Changes to a minibinder against a Pseudomonas DUF4142 protein

The target is a DUF4142 domain-containing protein from Pseudomonas, and the sequence used may represent only one domain of it. Its binding site is largely helical, with adjoining loops, and mixes nonpolar side chains with acidic and basic ones.

Target sequence: MGISGTRLTSLALGLGMSLTCAAASNTFVDEASSAGMAEIETSKLALQKSSSADVKAFANQMLTDHSAANKELAALAGKLAIKVPDDTALSRNAEKMALKVPDGASFDAAYAKHQVDAHEQTIKLFTEQSRSTAAPSEMAAFASKTLPTLKHHLDMAKKLQAQHQKIN

Starting binder: DEEVKRALAALQQRIADASLEELEREGYSPEEIDTIMRYVRKALFYGGSIFLIAYGARKAERDNQ

Folding the sequences together gives this model.
Amino acid sequence: MGISGTRLTSLALGLGMSLTCAAASNTFVDEASSAGMAEIETSKLALQKSSSADVKAFANQMLTDHSAANKELAALAGKLAIKVPDDTALSRNAEKMALKVPDGASFDAAYAKHQVDAHEQTIKLFTEQSRSTAAPSEMAAFASKTLPTLKHHLDMAKKLQAQHQKIN
Amino acid sequence: DEEVKRALAALQQRIADASLEELEREGYSPEEIDTIMRYVRKALFYGGSIFLIAYGARKAERDNQ
């Protein structure tokens, strides 16, 4: 989401702090949960669309690691009374969108490029959280613990991109 | 490519803003608005990720011709 326009949408953050809410909001939890779920869904897409063994192996690793990380984050958030949105309906919508995505080598190239970009953004998010002293200490610890995996994923994604980037 | 990412982000922001305005206009409680808007933002992020992959794949097909 764009930062420059979020003043109009940051109003929703103020609304989420009302006493009618049983669980508190947390920006890192929201963003990390969304990033992990996007990795899960785009990796499922790769398993459907790719015929390349290395892309499928990468996608399986992403599915495994990000599912585990999101499950850990959700459990930690639950213990801290922090909201984590239910993703069930989002997964069904992602499946419908997948029907329109090209397959084959063009998919492989686009997927690999997307994975590099996505992991660079997620590493930035987790790095900032790992250095935070104002967040619940458990979230900084979770971010610090998860960063080595994310950095390894980025290295894998860059190698995958090099193997599947044929244009220029 | 970066132009498409910026256009997508701008569209996502406008959709989120319009959704919030509609929910406020319809009189949903602050708790209901917070819950719905978290779902809306997640949905926009998921759709955006899939869209970017599909856009990139179509571009790669054209560039390989």

The 65-residue binder meets the target mainly through its second helix. All structures and effects on binding described here are computed predictions, not measurements. Each mutant is made from the baseline, the best design up to that point, and is compared with it.

The mutant p.Gly47Phe is predicted to stabilize the complex. In the binder's second helix, Gly47 only grazes target Met97, whereas the phenylalanine rests against both Met97 and Leu90. Binder Ala43 also reaches target Leu90, although the contacts of Tyr46 with target Ala38 and of Ile50 with target Ala94 are lost. The ring probably covers a nonpolar patch that glycine, with no side chain, leaves open. This mutant becomes the baseline.

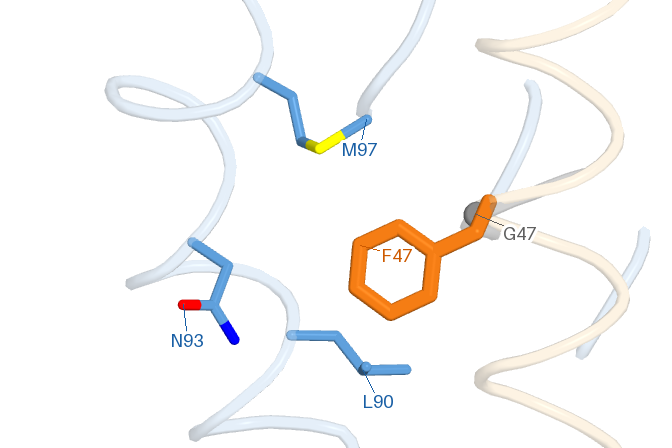
The p.Gly47Phe change beside target Leu90, Asn93 and Met97, with the old side chain in gray, the new one in orange and target residues in blue. Here and below, any dashes link polar atoms that lie close in one sampled model; the text goes by what most predictions agree on, which may be fewer bonds.

With p.Thr35Asp, the design scores below the baseline. Thr35, in the second helix, has no consistent partner, and the aspartate forms a salt bridge with target Lys83. The contacts do not explain the loss, but they show that an added charge pair need not improve a design. Thr35 stays.

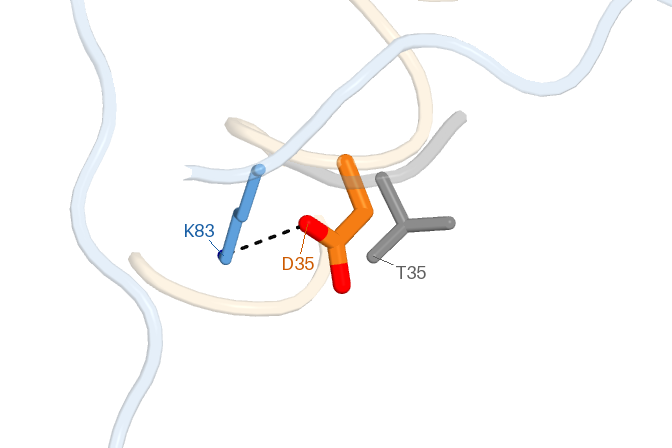
The p.Thr35Asp change beside target Lys83.

The pair p.Ala43Leu/p.Tyr46Asp is predicted to diminish binding sharply. Leu43 keeps the alanine's contact with target Leu90 and adds Asn93. One helical turn along, Tyr46 lies against target Glu41 and Leu90, while the aspartate only skims these and Ser34, Met37 and Ala38. Binder Tyr39 also loses target Leu90. A carboxylate among nonpolar groups and near a glutamate is a plausible cause, though the two changes cannot be separated. Neither is kept.

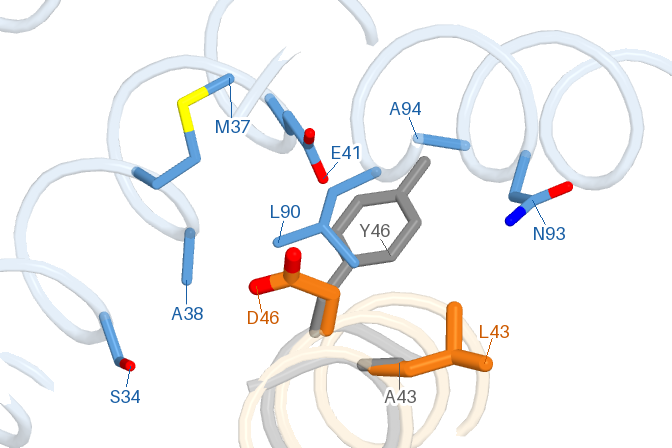
The p.Ala43Leu/p.Tyr46Asp changes with target Met37, Ala38, Glu41, Leu90 and Asn93.

For p.Phe47Asp/p.Arg58Glu, the result is a large predicted loss. In the baseline, Phe47 covers target Leu90 and Met97, and Arg58, farther along the helix, hydrogen bonds to the backbone of target Lys100 and leans on Pro102. The mutant cannot be placed reliably, so its contacts are unknown. Aspartate is poorly suited to a nonpolar patch and glutamate cannot donate the arginine's hydrogen bond, so either could be responsible. The baseline stands.

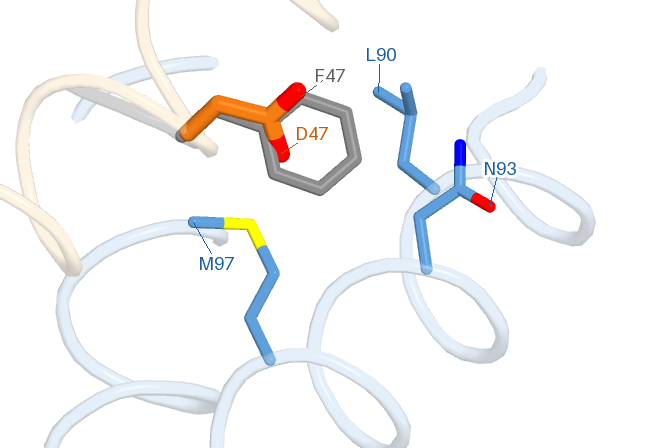
The p.Phe47Asp change with target Leu90, Asn93 and Met97.

The mutant p.Ile53Val/p.Glu61Asn scores far below the baseline and is dropped. Ile53 normally sits against target Thr42, Phe107 and His114, and Glu61, near the end of the second helix, against target Pro102 and Ser106. No dependable binding arrangement emerges for the mutant. Both replacements are shorter and may fall short of their partners, but their separate effects are unknown.

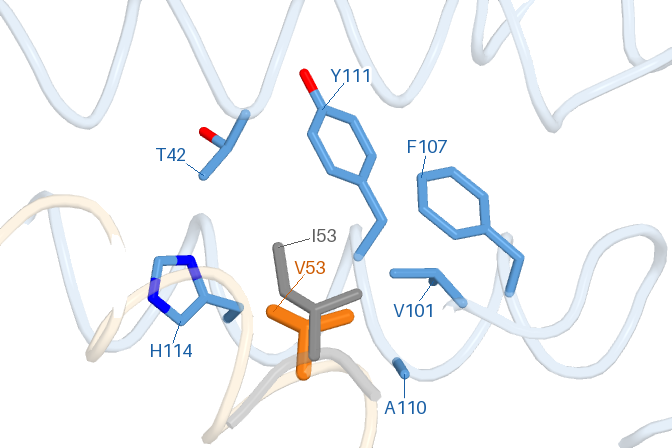
The p.Ile53Val change, laid onto the earlier design's pose, with target Thr42, Phe107, Tyr111 and His114.

On its own, p.Phe45Glu is predicted to be strongly deleterious. The Phe45 ring, in the second helix, lies over target Ser34, Ala35 and Ala38, and with glutamate the binder's position becomes uncertain. These small residues probably offer a shallow surface that suits a broad ring and gives a negative charge nothing to pair with. Phe45 is retained.

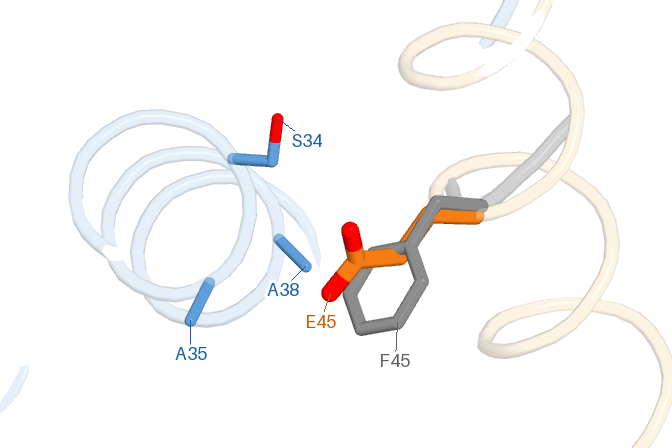
The p.Phe45Glu change with target Ser34, Ala35 and Ala38.

The change p.Ile53Glu is predicted to destabilize the complex severely. It replaces the side chain held by target Thr42, Phe107 and His114, and no trustworthy placement remains. Burying a carboxylate there would probably cost more in lost water contacts than it returns. Together with the valine-containing mutant, this suggests a need for a sizeable nonpolar residue, and Ile53 stays.

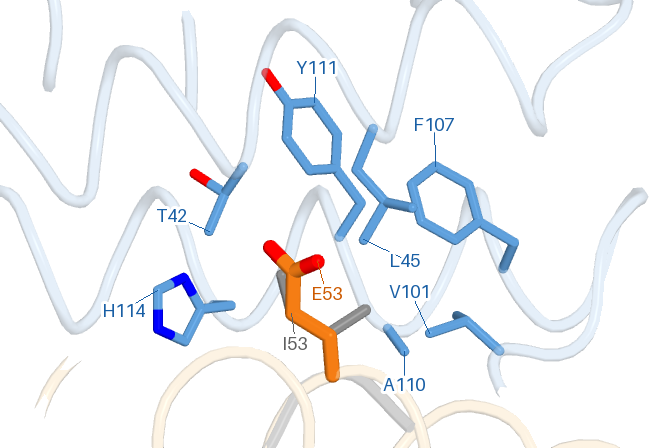
The p.Ile53Glu change, laid onto the earlier design's pose, with target Thr42, Phe107, Tyr111 and His114.

The mutant p.Tyr46Leu is predicted to boost binding substantially. Leucine keeps the tyrosine's contacts with target Glu41 and Leu90 and adds Met37 and Ala38. Binder Ile50 regains target Ala94 and Ile53 reaches target Tyr111, while Lys42 loses its packing against target Pro85. A compact aliphatic side chain seems to fit here better than a long ring or a short acid, perhaps letting the rest of the helix settle closer. This is the new baseline.

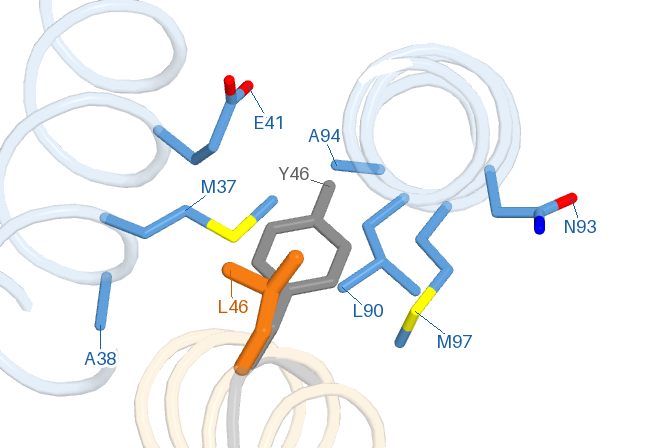
The p.Tyr46Leu change with target Met37, Ala38, Glu41 and Leu90.

Together, p.Lys42Gln/p.Gly56Ala are predicted to be about neutral. Gln42 stays against target Ser34, Met37 and Leu90 and packs on Pro85, but gives up the lysine's salt bridge to Asp87 and hydrogen bond to the Pro85 backbone. Farther along the helix, Ala56 turns the glycine's marginal contact with target Ala110 into a firm one. Binder Asp34 and Arg38 also gain hydrogen bonds to target Ser25. The gains and losses may cancel, or all may be minor. The baseline is unchanged.

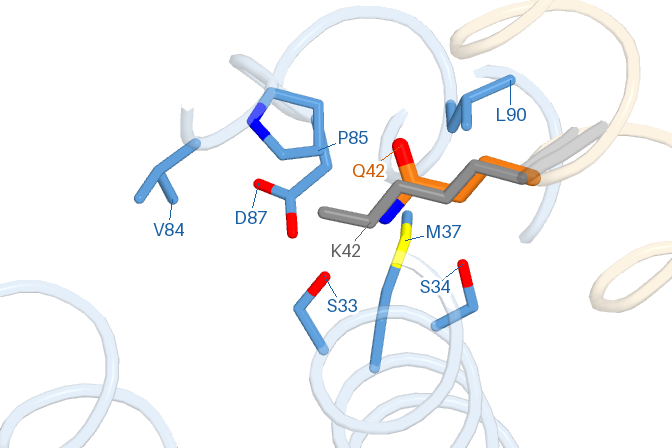
The p.Lys42Gln change with target Ser34, Met37, Pro85, Asp87 and Leu90.

The combination p.Ala54Met/p.Ala60Ile gives a predicted gain. Both positions lie in the later part of the second helix. Met54 adds target Lys100 to the alanine's contact with Val101, and Ile60 extends from target Ser106 to Ala109 and Ala110. Elsewhere, binder Tyr39 picks up target Asp86 and Asp87, while Lys42 loses target Leu90. The larger nonpolar side chains probably cover surface that alanine cannot reach, though neither can be credited alone. Both enter the baseline.

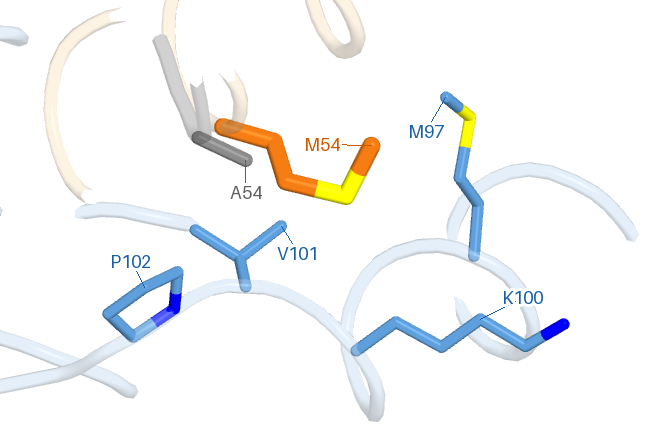
The p.Ala54Met change with target Met97, Lys100, Val101 and Pro102.

The mutant p.Lys5His/p.Tyr28Glu is predicted to be highly deleterious. Lys5, in the first helix, forms a salt bridge with target Asp117 despite lying near the like-charged Lys113, whereas histidine has no lasting partner. Position 28, in a binder loop, makes no steady contact as either residue. The salt bridge from binder Asp34 to target Lys83 also disappears. A shorter, mostly uncharged histidine is a poor partner for Asp117, which may explain the loss, but the loop change could also affect the binder's fold. Both are discarded.

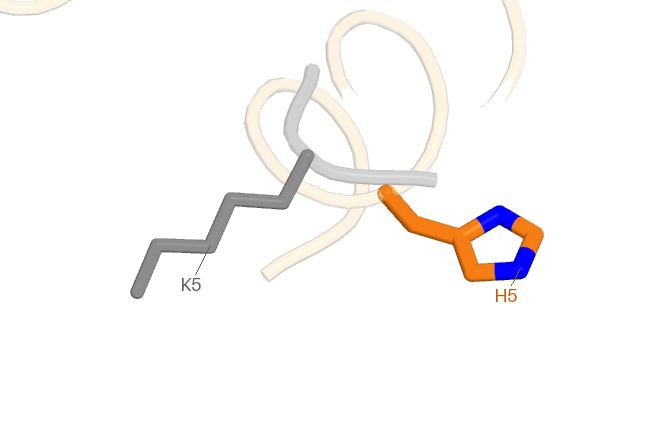
The p.Lys5His change, with the old binder laid onto the new pose and no target residue near enough to be drawn.

With p.Asp1Gln, the design scores about level with the baseline. Asp1, at the binder's amino terminus, now only brushes target Lys113, and glutamine makes no regular contact. The negative charge appears to contribute little here. With no advantage to the change, Asp1 stays.

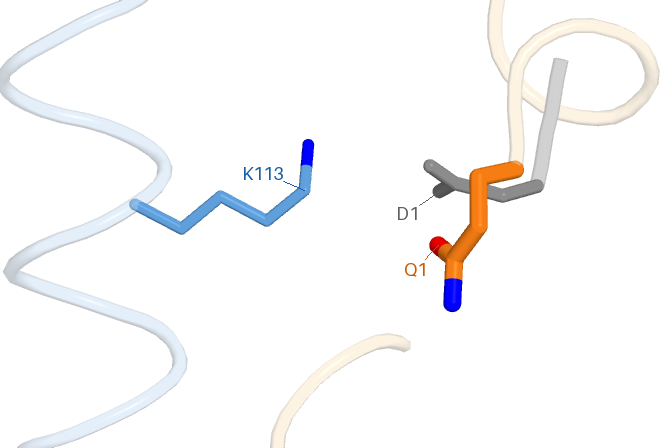
The p.Asp1Gln change beside target Lys113.

The pair p.Lys42Leu/p.Arg58Leu is predicted to diminish binding. Leu42 lies against target Ser34, Met37, Pro85 and Leu90, but cannot make the lysine's salt bridge to Asp87 or its hydrogen bonds to Ser33 and the Pro85 backbone. Leu58 keeps target Pro102 and loses the hydrogen bond to the Lys100 backbone. New contacts, including binder Leu52 with target His114, do not make up the difference. The lost polar bonds are a likely cause, although the earlier Gln42 mutant cautions against blaming the salt bridge alone. Neither change is kept.

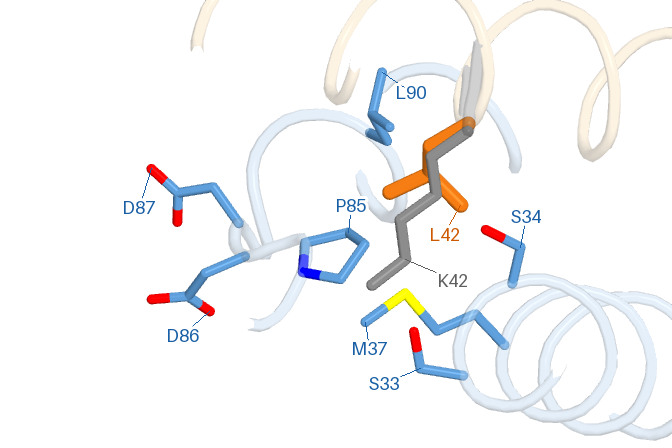
The p.Lys42Leu change with target Ser33, Met37, Pro85, Asp87 and Leu90.

For p.Glu32Asn, a large loss is predicted. Neither residue at this position, early in the second helix, has a steady target contact, yet the binder shifts on the target. Its Arg41 gains a salt bridge with target Asp30, while Lys5 loses target Asp117 and Arg38 loses its hydrogen bond to target Ser25. Asparagine favors helices less than glutamate does, so the effect may act through the binder's own structure, but the contacts do not establish this. Glu32 remains.

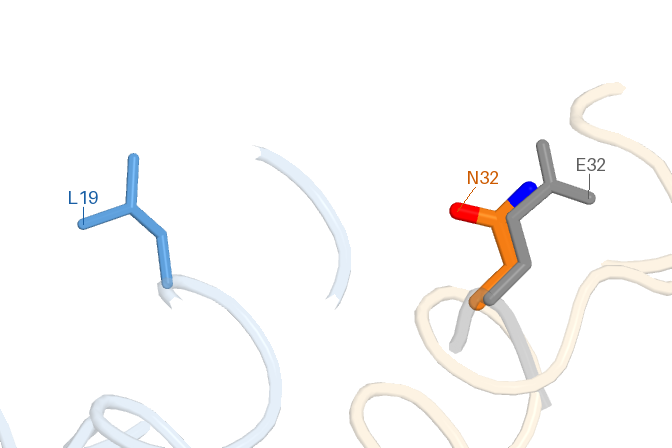
The p.Glu32Asn change with target Leu19.

The change p.Leu46Ile is predicted to leave binding essentially unchanged. Isoleucine preserves the contacts with target Met37, Ala38 and Glu41 but not Leu90. The position seems to accept either branching pattern as long as the side chain is aliphatic and of this size. The baseline keeps leucine.

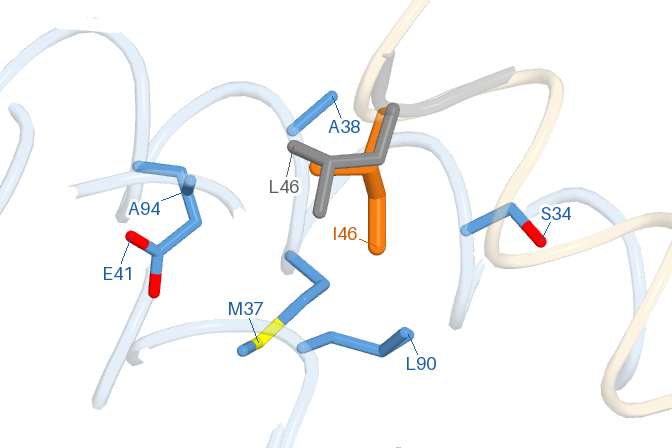
The p.Leu46Ile change with target Met37, Ala38, Glu41 and Leu90.

The mutant p.Glu61Leu scores far below the baseline. Glu61 rests on target Pro102 and Ser106, and with leucine the binder has no well-defined placement. Those packing contacts do not account for so large an effect. Since the Asn61-containing mutant also fares badly, the length or charge of glutamate may matter, and it is retained.

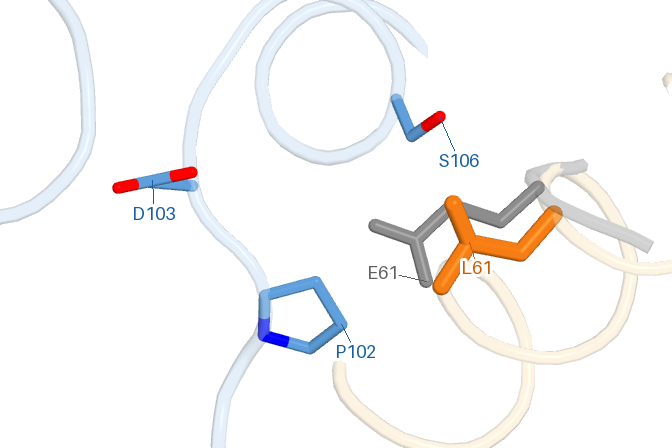
The p.Glu61Leu change, laid onto the earlier design's pose, with target Pro102, Asp103 and Ser106.

The change p.Asp1Tyr is predicted to destabilize the complex markedly. Tyrosine packs against target Lys113, which the aspartate hardly reaches. Meanwhile binder Lys5 moves away from that lysine, Arg38 trades its hydrogen bond with target Ser25 for one with the Lys83 backbone, and Tyr39 loses target Asp86. Because glutamine is tolerated, ring bulk is a likelier cause than the missing charge, though the contacts leave the size of the loss unexplained. The mutant is set aside.

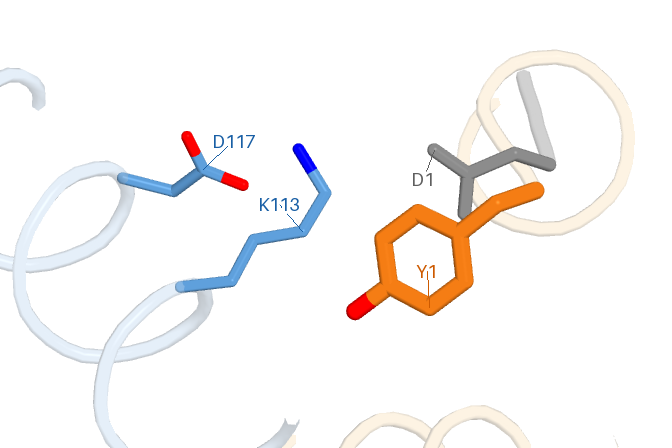
The p.Asp1Tyr change with target Lys113 and Asp117.

Combining p.Leu46Tyr/p.Arg58Gln produces a large predicted loss. Tyr46 touches target Glu41, Leu90 and Ala94 but gives up Met37 and Ala38, and binder Ile50 again loses target Ala94. Gln58 stays on target Pro102 without the hydrogen bond to the Lys100 backbone. The earlier single change at position 46 suggests that tyrosine accounts for much of the loss, leaving the share of Gln58 unknown. Neither is carried forward.

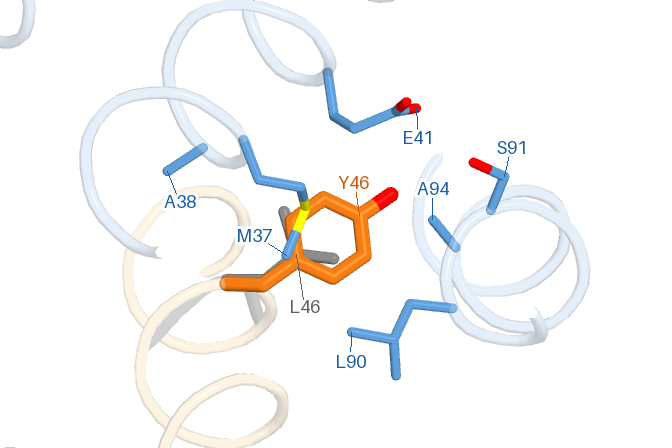
The p.Leu46Tyr change with target Met37, Ala38, Glu41, Leu90 and Ala94.

The best design overall carries p.Tyr46Leu/p.Gly47Phe/p.Ala54Met/p.Ala60Ile. It scores far above the starting binder, and its interface is predicted with confidence.

Final binder: DEEVKRALAALQQRIADASLEELEREGYSPEEIDTIMRYVRKALFLFGSIFLIMYGARKIERDNQ

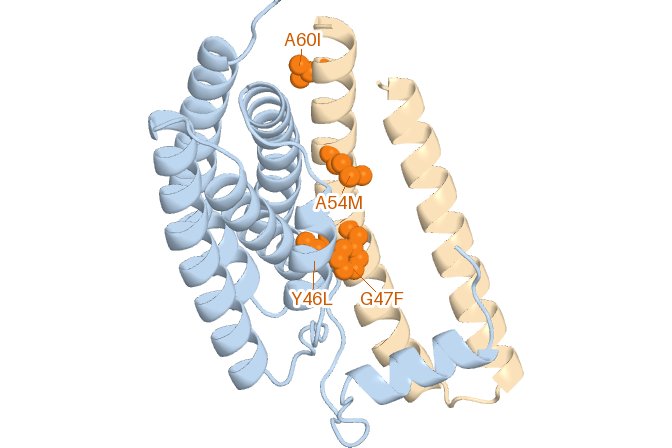
The whole final complex, with the target in pale blue, the binder in pale orange and the side chains that differ from the start as orange spheres.

For this target, the predictions favor a binder helix with a well-fitted nonpolar face. They favor a ring at binder position 45 over target Ser34, Ala35 and Ala38, leucine or isoleucine at 46 against target Met37 and Ala38, and phenylalanine at 47 over target Leu90 and Met97. Binder Ile50 continues this face against target Ala94 and Met97, as does Ile53 against target Thr42, Phe107, Tyr111 and His114. Met54 and Ile60, favored as a pair, extend it to target Lys100, Val101, Ala109 and Ala110.

Around that face, the predictions favor keeping binder Lys5 paired with target Asp117, Lys42 with target Asp87, and Arg58 with the backbone of target Lys100, although none is changed alone and one mutant with Gln42 is tolerated. They also favor keeping binder Glu32 and Glu61, for reasons the contacts leave unclear. They disfavor acids on the nonpolar face, most clearly at binder positions 45 and 53, as well as tyrosine at 46 or 1 and an aspartate at 35, even though it pairs with target Lys83.